# Nanobody replacements against a Desulfomicrobium HPt domain-containing protein

Target, an HPt domain-containing protein from Desulfomicrobium: MMSQSQTLDVEEALRRFNGNMAMFSKLLKRFVEINSNIEEKTAQIVSSGKSEEIFIFFHSIKGGFGNLSAKNLYEKTIVLESFARSGDLESIKKELPSFYDLYDQLKIAVADLEKSNS

Starting nanobody (both chains are numbered sequentially): QVQLQESGGGLVQAGGSLRLSCVASGRTEDLTARVWFRQAPGKERKFVAAIGPTIIHYAESVKGRFTISRDNAKNTVHLQMNSLKPEDTAVYYCHSDRRNSDDEYWGKGTQVTVSS

Co-folded model of the target and the binder:
């Protein structure tokens, strides 16, 4: 399913932030900056083979995506988190390329949102 | 505040079919994806399938044999299990979490036994 609102649901997020676009934009930009190396960090954590550490990593970023209303990333990390809970590292590795693609889409959506608000 | 209840398990011959249901009750509005896990005796709990507003995903071991579906009017998720094998024998658990919270919910499980 391809939908820009599923990449970043700004209307839903604004309801959570009581309409404060400036606050939402600031938090969104900070999230992307803090996670600028997410692909490298994800690869390192997954390559460790330590299922509990992998679970904690995906659980943490799942929370972030939920708070920002990045809905398809949130649901993707539910699947990745669930594989980690199962110790199924091969399935995690198989799903990483699509996870990275979804995150790239989020970065584009964030950049577009910043241009619209400048 | 949320309860998940599985049903539909039972004893079936290899090659047979079963349909599991997971009903959510309580404050269900903020629940997200519904996930099926299974746990065979002496083994770790394993992912089976997930369904949410934007995803449907299956473990490789069940692709083509199992179908997950959602009935939003009844807050119910179904797992249609066809071409069952003895290796599918397990307790099947329904799981969900609440977005923007650390709350997670598990059902009590339903036993599926596939005899050869």
């Amino acid at each position: 399913m391809m939908s820009q609102s599923q990449t970043l649901d700004v209307e839903e997020a604004l309801r959570r932030f009581n309409g404060n676009m400036a606050m939402f934009s600031k938090l969104l930009k900070r999230f992307v900056e803090i996670n600028s190396n997410i692909e490298e960090k994800t690869a390192q954590i997954v390559s460790s083979g330590k299922s509990e550490e992998i679970f904690i990593f995906f659980h943490s970023i799942k929370g972030g995506f939920g708070n920002l209303s990045a809905k398809n990333l949130y649901e993707k990390t539910i699947v990745l988190e669930s594989f980690a809970r199962s110790g199924d590292l091969e399935s995690i590795k198989k799903e990483l390329p699509s996870f990275y693609d979804l995150y790239d889409q989020l970065k584009i959506a964030v950049a577009d949102l910043e241009k619209s608000n400048s | 505040q949320v309860q998940l209840q599985e049903s539909g398990g039972g004893l079936v011959q290899a090659g047979g079919s079963l349909r599991l249901s997971c009903v959510a009750s309580g404050r269900t509005e903020d629940l997200t994806a519904r996930v099926w896990f299974r746990q065979a005796p002496g083994k770790e709990r394993k992912f089976v399938a997930a369904i949410g507003p934007t995803i449907i995903h299956y473990a490789e071991s069940v692709k083509g044999r199992f179908t997950i579906s959602r009935d939003n009017a009844k807050n119910t998720v179904h797992l249609q299990m066809n071409s069952l094998k003895p290796e599918d024998t397990a307790v099947y658990y329904c799981h969900s979490d609440r977005r923007n919270s650390d709350d997670e919910y598990w059902g009590k499980g339903t036993q599926v036994t596939v005899s050869s």

All structures and binding effects are computed rather than measured, and may be mistaken.

## CDR3 near the target's Arg16 and Asn67

The first mutant changes the binder's arginine 98 to methionine and asparagine 100 to tyrosine. Arg98 grazes target Tyr74, and Asn100 hydrogen-bonds to the backbone of target Asn67. The change is predicted to be neutral for binding, so the starting design remains the reference. Tyr100 meets target Arg16 and hydrogen-bonds to Glu12, Met98 stays peripheral, and binder Asp97 loses its hydrogen bond to Tyr74. Gains and losses may cancel.

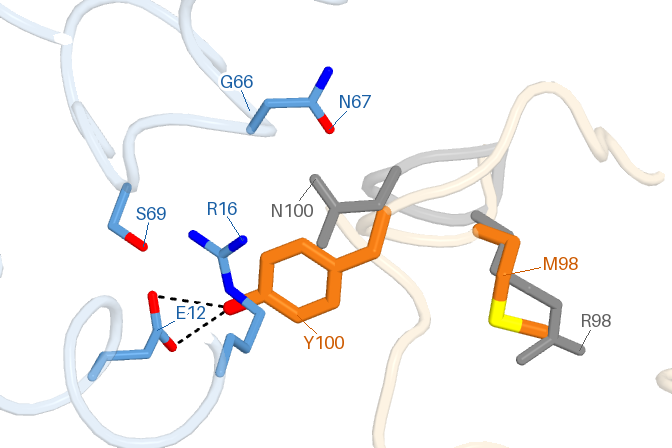
Asparagine 100 to tyrosine and arginine 98 to methionine near target Glu12, Arg16 and Asn67, with old side chains gray, new ones orange and target residues blue. These views use one predicted model apiece and draw its polar contacts as dashes; the text counts only contacts that most of the models share.

The next replacement is asparagine 100 to phenylalanine alone, at the same backbone contact with target Asn67. Relative to the reference, this mutant is predicted to bind better, and it becomes the new reference. Phe100 lies against target Arg16 and Asn67, while binder Thr54 gains contacts with Met2 and Asn72. A flat ring covering these side chains is plausibly worth more than one exposed hydrogen bond.

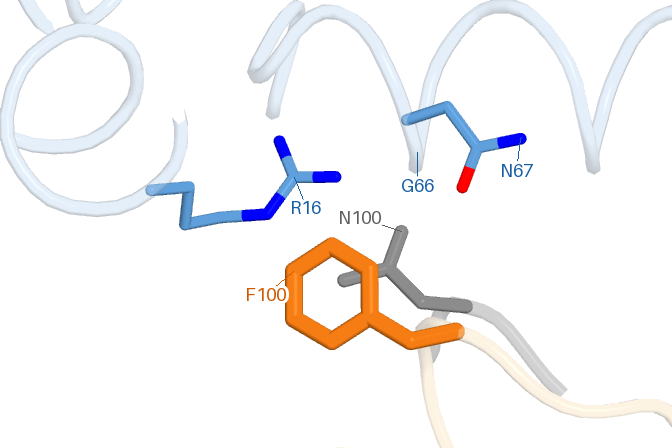
Asparagine 100 to phenylalanine, with target Arg16, Gly66 and Asn67.

## CDR1 and CDR2 near the target's Glu75

Alanine 33 to valine is paired with proline 53 to arginine. Ala33 touches target Ile78, and Pro53 rests on target Glu75. The mutant looks like an improvement in the prediction, and both replacements enter the reference. Val33 reaches Glu75 as well as Ile78, Arg53 makes a backbone hydrogen bond to Glu75 despite sitting near the positive Lys71, and binder Ile55 gains contact with Val79. Either fuller packing or the new bond could be responsible.

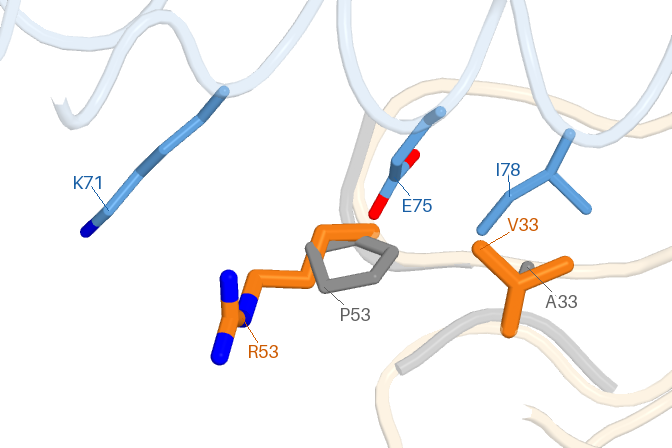
Alanine 33 to valine and proline 53 to arginine, with target Lys71, Glu75 and Ile78.

## CDR3 and the neighboring loops

Arginine 53 to lysine accompanies aspartate 97 to leucine. Arg53 has the backbone bond to target Glu75, and Asp97 forms a salt bridge with target Lys62, close to Glu81. Predicted binding after these replacements is greatly reduced. Lys53 keeps the backbone bond, whereas Leu97 touches Ile78 and cannot pair with Lys62. The lost bridge is a likely cost, though it is not tested alone.

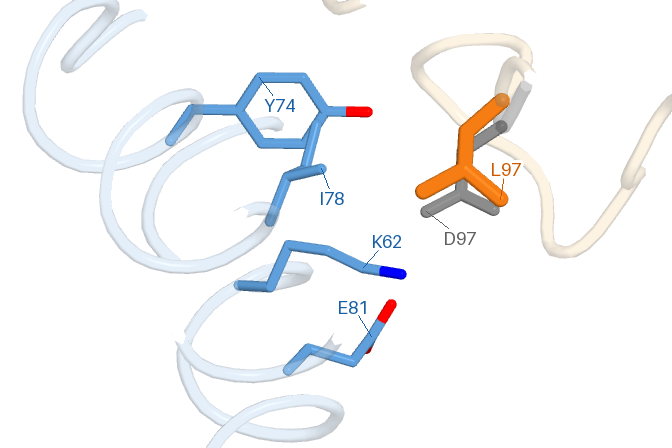
Aspartate 97 to leucine, with target Lys62, Tyr74, Ile78 and Glu81.

Another mutant combines arginine 99 to glycine with phenylalanine 100 to valine. Arg99 bridges to target Glu12 and lies on Gly66 and Tyr74, while Phe100 covers Arg16, Gly66 and Asn67. The pair appears strongly detrimental to modelled binding. Gly99 retains only a backbone bond to Tyr74, and Val100 hardly reaches the target. Shortening both side chains probably strips away too much contact.

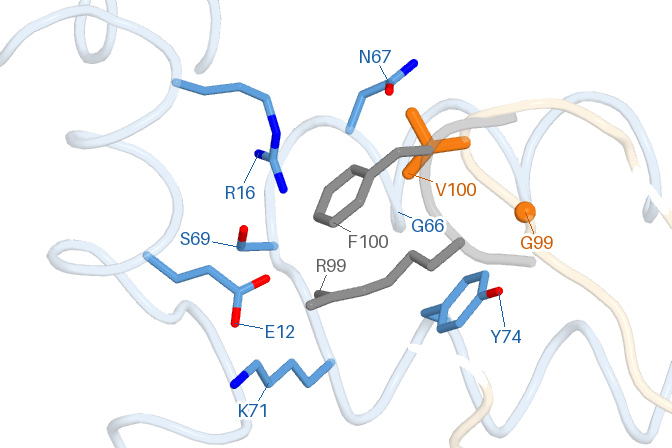
Arginine 99 to glycine and phenylalanine 100 to valine, with target Glu12, Arg16, Gly66, Asn67 and Tyr74.

Threonine 32 to phenylalanine, aspartate 97 to tyrosine and glutamate 104 to alanine come next. Thr32 brushes target Tyr74 and Glu75, while Asp97 and Glu104 pair with target Lys62 and Arg85, respectively. The set seems to hurt predicted binding severely. No reliable binding arrangement emerges, so the new contacts are unknown. Removing two salt bridges while adding two bulky rings could account for this.

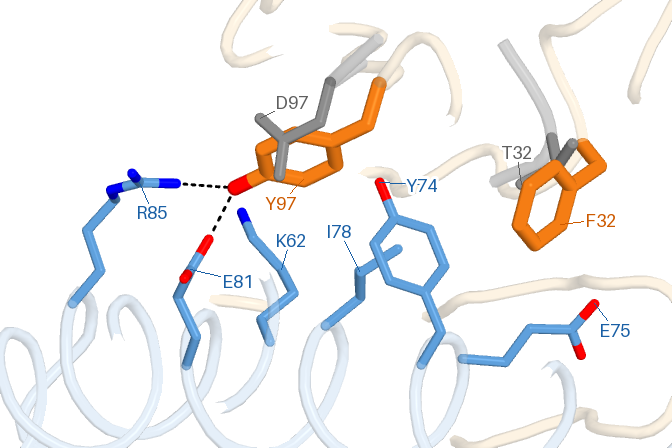
Aspartate 97 to tyrosine and threonine 32 to phenylalanine, with target Lys62, Tyr74, Glu75 and Glu81.

The following mutant carries valine 33 to proline, glycine 52 to aspartate and phenylalanine 100 to serine. Val33 contacts target Glu75 and Ile78, Gly52 skirts Glu75, and Phe100 covers the Arg16 patch. The change is expected to hurt binding badly. The nanobody cannot be placed with confidence. Proline may distort CDR1, aspartate may repel Glu75, and serine offers little packing surface.

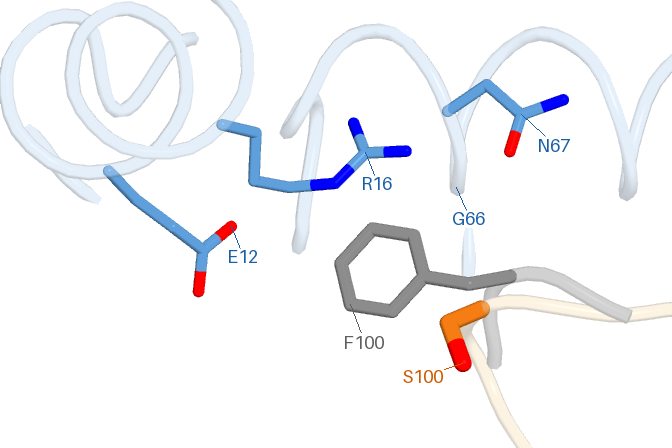
Phenylalanine 100 to serine, laid onto the earlier design's pose, with target Glu12, Arg16, Gly66 and Asn67.

Valine 33 to isoleucine is combined with phenylalanine 100 to isoleucine and aspartate 102 to phenylalanine. Val33 and Phe100 have the contacts just described, and Asp102 lightly touches target His59. Relative to the reference, the mutant is predicted to bind far worse. Ile33 keeps valine's partners and Phe102 reaches target Gly63 and Asn67, but Ile100 holds only Arg16. A branched chain may substitute poorly for the ring, although the other replacements could contribute.

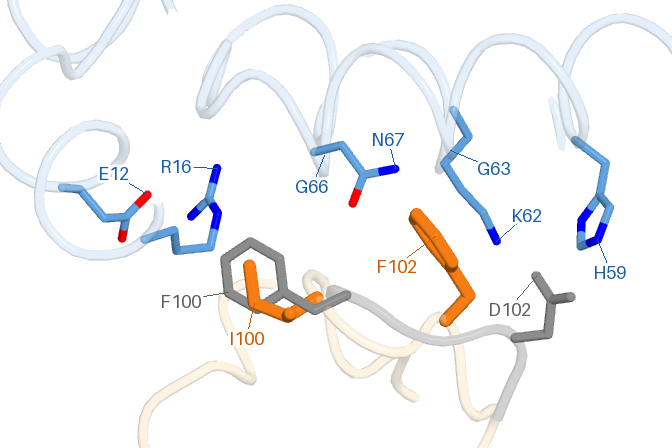
Phenylalanine 100 to isoleucine and aspartate 102 to phenylalanine, with target Arg16, His59, Gly63 and Asn67.

Valine 33 to isoleucine recurs with aspartate 97 to asparagine, altering the residues that meet target Glu75 and Ile78 and bridge to Lys62. In the model, this looks like a large step backward. Ile33 loses Glu75, and Asn97 touches Ile78 with no salt bridge. Asparagine preserves aspartate's size, which suggests that the charge matters, but Ile33 may share the blame.

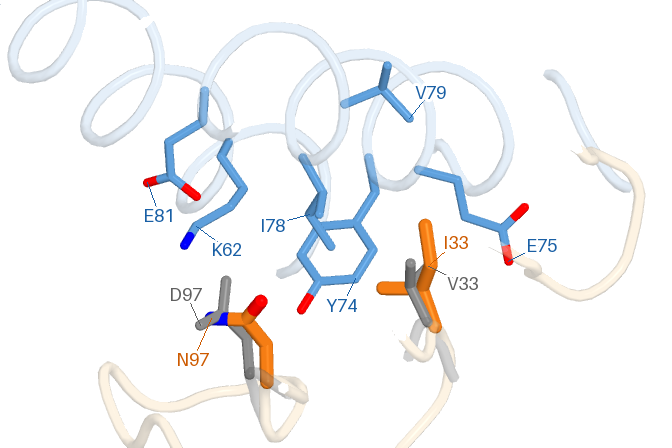
Aspartate 97 to asparagine and valine 33 to isoleucine, with target Lys62, Glu75 and Ile78.

The next mutant has valine 33 to threonine, isoleucine 55 to methionine and arginine 99 to tyrosine. Val33 contacts target Glu75 and Ile78, Ile55 touches Val79 and bonds to Glu75 through the backbone, and Arg99 pairs with Glu12. Computed binding is sharply reduced. Thr33 keeps only Ile78, Met55 shifts toward Asn72 and Lys76 without the backbone bond, and Tyr99 offers Glu12 an uncharged hydrogen bond. Both polar anchors seem weakened.

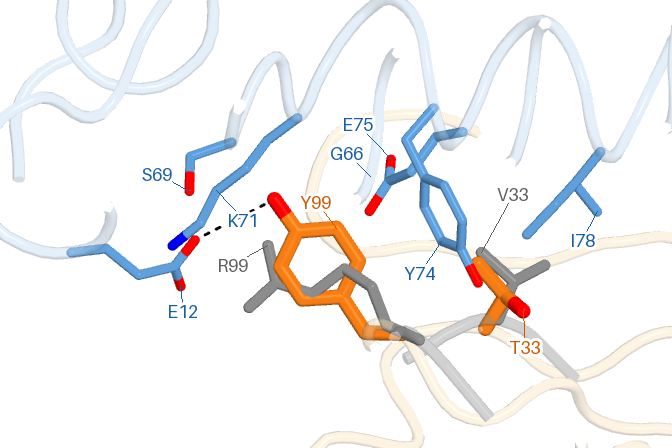
Arginine 99 to tyrosine and valine 33 to threonine, with target Glu12, Tyr74, Glu75 and Ile78.

Threonine 32 to aspartate and glycine 52 to alanine join aspartate 97 to asparagine. Thr32 and Gly52 sit at the edge of target Glu75, and Asp97 pairs with Lys62. The combination appears highly detrimental to predicted binding. Asp32 puts a like charge near Glu75, Ala52 presses against that glutamate, and binder Thr54 loses both hydrogen bonds to it. Repulsion and crowding may compound the missing Lys62 bridge.

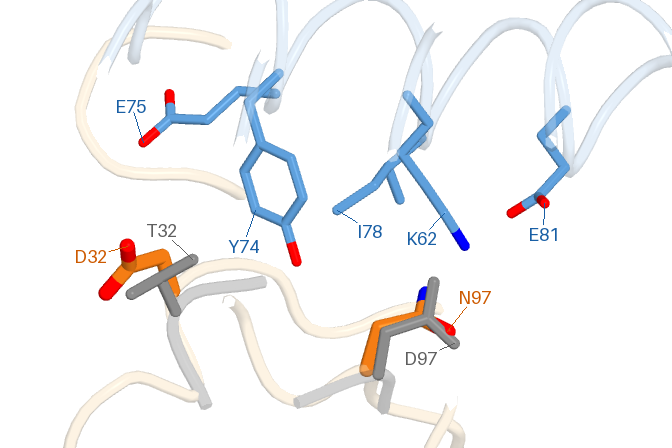
Aspartate 97 to asparagine and threonine 32 to aspartate, with target Lys62, Tyr74 and Glu75.

Glycine 52 to leucine is tested with arginine 99 to histidine and phenylalanine 100 to tyrosine. The original residues border target Glu75, bridge to Glu12 and cover Arg16, respectively. The set seems to hurt modelled binding greatly, and no dependable complex is obtained. Tyr100 is tolerated in the first mutant, so suspicion falls more on the bulk of Leu52 and on the shorter, mostly neutral His99.

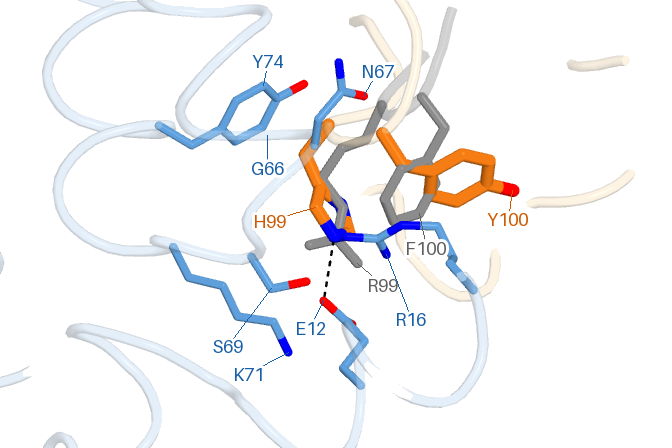
Arginine 99 to histidine and phenylalanine 100 to tyrosine, with target Glu12, Arg16, Gly66 and Asn67.

## CDR2 along the target's Glu75 helix

Alanine 50 to proline alters a residue that only grazes target Val79. The change is predicted to hurt binding substantially. Pro50 makes the same faint contact, so the contacts do not explain the result. Proline lacks a backbone amide hydrogen and may disturb the strand leading into CDR2.

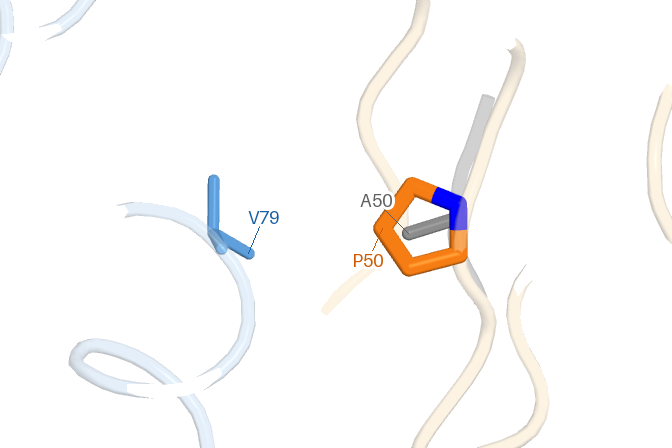
Alanine 50 to proline, with target Val79.

Alanine 50 to glutamine comes with glycine 52 to leucine and phenylalanine 100 to leucine. Ala50 and Gly52 lie just off target Val79 and Glu75, and Phe100 covers Arg16 and Asn67. Relative to the reference, this mutant is expected to bind much worse. Its placement on the target is unresolved. The larger CDR2 residues may lack room, and the ring at 100 is also gone.

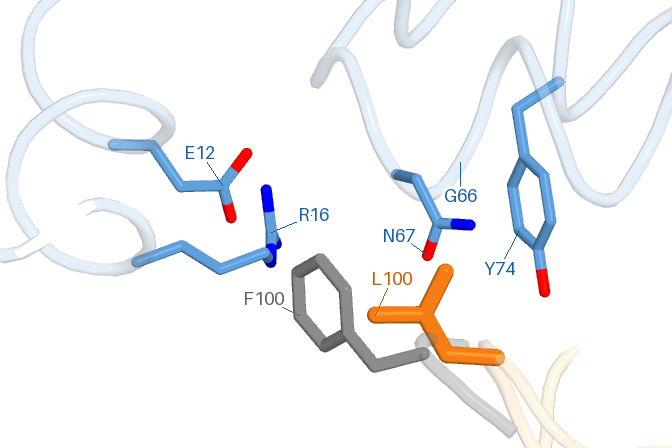
Phenylalanine 100 to leucine, with target Arg16, Gly66 and Asn67.

Arginine 34 to phenylalanine, threonine 54 to isoleucine and isoleucine 55 to leucine are made together. Arg34 has no consistent target contact, Thr54 touches target Met2 and Gln6 and hydrogen-bonds to Glu75, and Ile55 contacts Glu75 and Val79. The prediction looks like an improvement, and this mutant becomes the reference. Ile54 gives up a side-chain hydrogen bond but spreads over Gln6, Lys71, Asn72 and Glu75, Leu55 reaches Lys76, and both keep their backbone bonds to Glu75. Binder Arg99 also gains hydrogen bonds to Gly66 and Ser69. Broader packing may explain the gain, though Phe34, still without steady contact, could act indirectly.

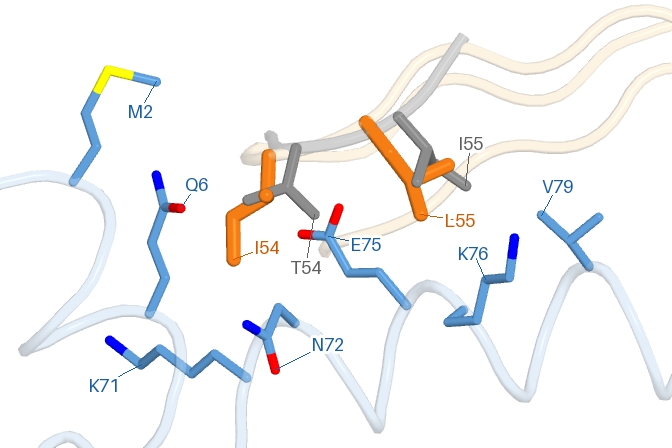
Threonine 54 to isoleucine and isoleucine 55 to leucine, with target Gln6, Lys71, Asn72, Glu75 and Lys76.

## CDR3 near the target's Glu12

Arginine 99 to tryptophan replaces a residue that bridges to target Glu12, hydrogen-bonds to Ser69 and the Gly66 backbone, and rests on Tyr74. Predicted binding is greatly reduced. Trp99 lies against Gly66, Lys71 and Tyr74 but makes none of the polar bonds. This single replacement suggests that packing cannot stand in for arginine's charge and hydrogen bonding, in line with the glycine, tyrosine and histidine mutants.

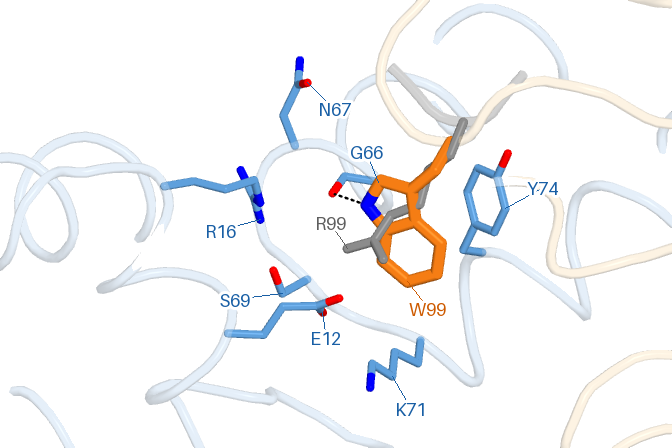
Arginine 99 to tryptophan, with target Glu12, Gly66, Ser69, Lys71 and Tyr74.

## What the predictions favor

The best design carries Val33, Phe34, Arg53, Ile54, Leu55 and Phe100. It is predicted to bind far better than the starting nanobody, with a confidently modelled interface.

Final nanobody: QVQLQESGGGLVQAGGSLRLSCVASGRTEDLTVFVWFRQAPGKERKFVAAIGRILIHYAESVKGRFTISRDNAKNTVHLQMNSLKPEDTAVYYCHSDRRFSDDEYWGKGTQVTVSS

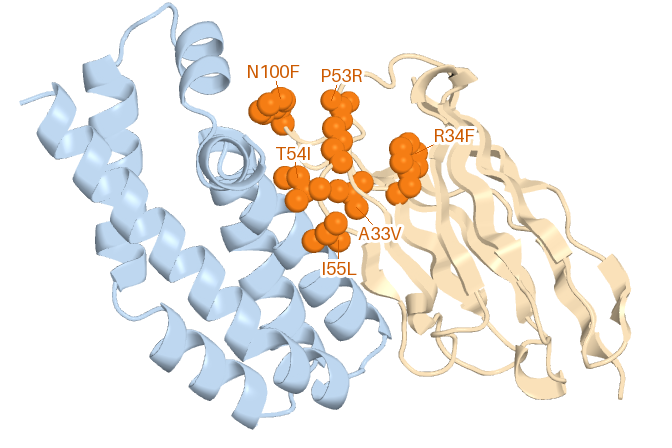
The final complex, with the target pale blue, the binder pale orange and side chains that differ from the start as orange spheres.

In CDR3, the predictions favor arginine at 99 for target Glu12 and phenylalanine at 100 for Arg16 and Asn67, each supported by a single replacement. Acidic residues at 97 and 104, facing target Lys62 and Arg85, seem worth keeping, although they are changed only in combinations.

Along the target's Glu75 helix, the favored arrangement has backbone hydrogen bonds from binder positions 53 to 55, aliphatic side chains at 54 and 55, and valine at 33 against Ile78. Binder Phe37, Lys46, Phe47, His57 and Trp106, none of them varied, complete the interface around target Val79 to Ser86.

The predictions disfavor proline at binder position 50 and loss of arginine at 99. Less directly, they argue against enlarging Gly52, placing acids near target Glu75, neutralizing Asp97 or putting a non-aromatic side chain at 100.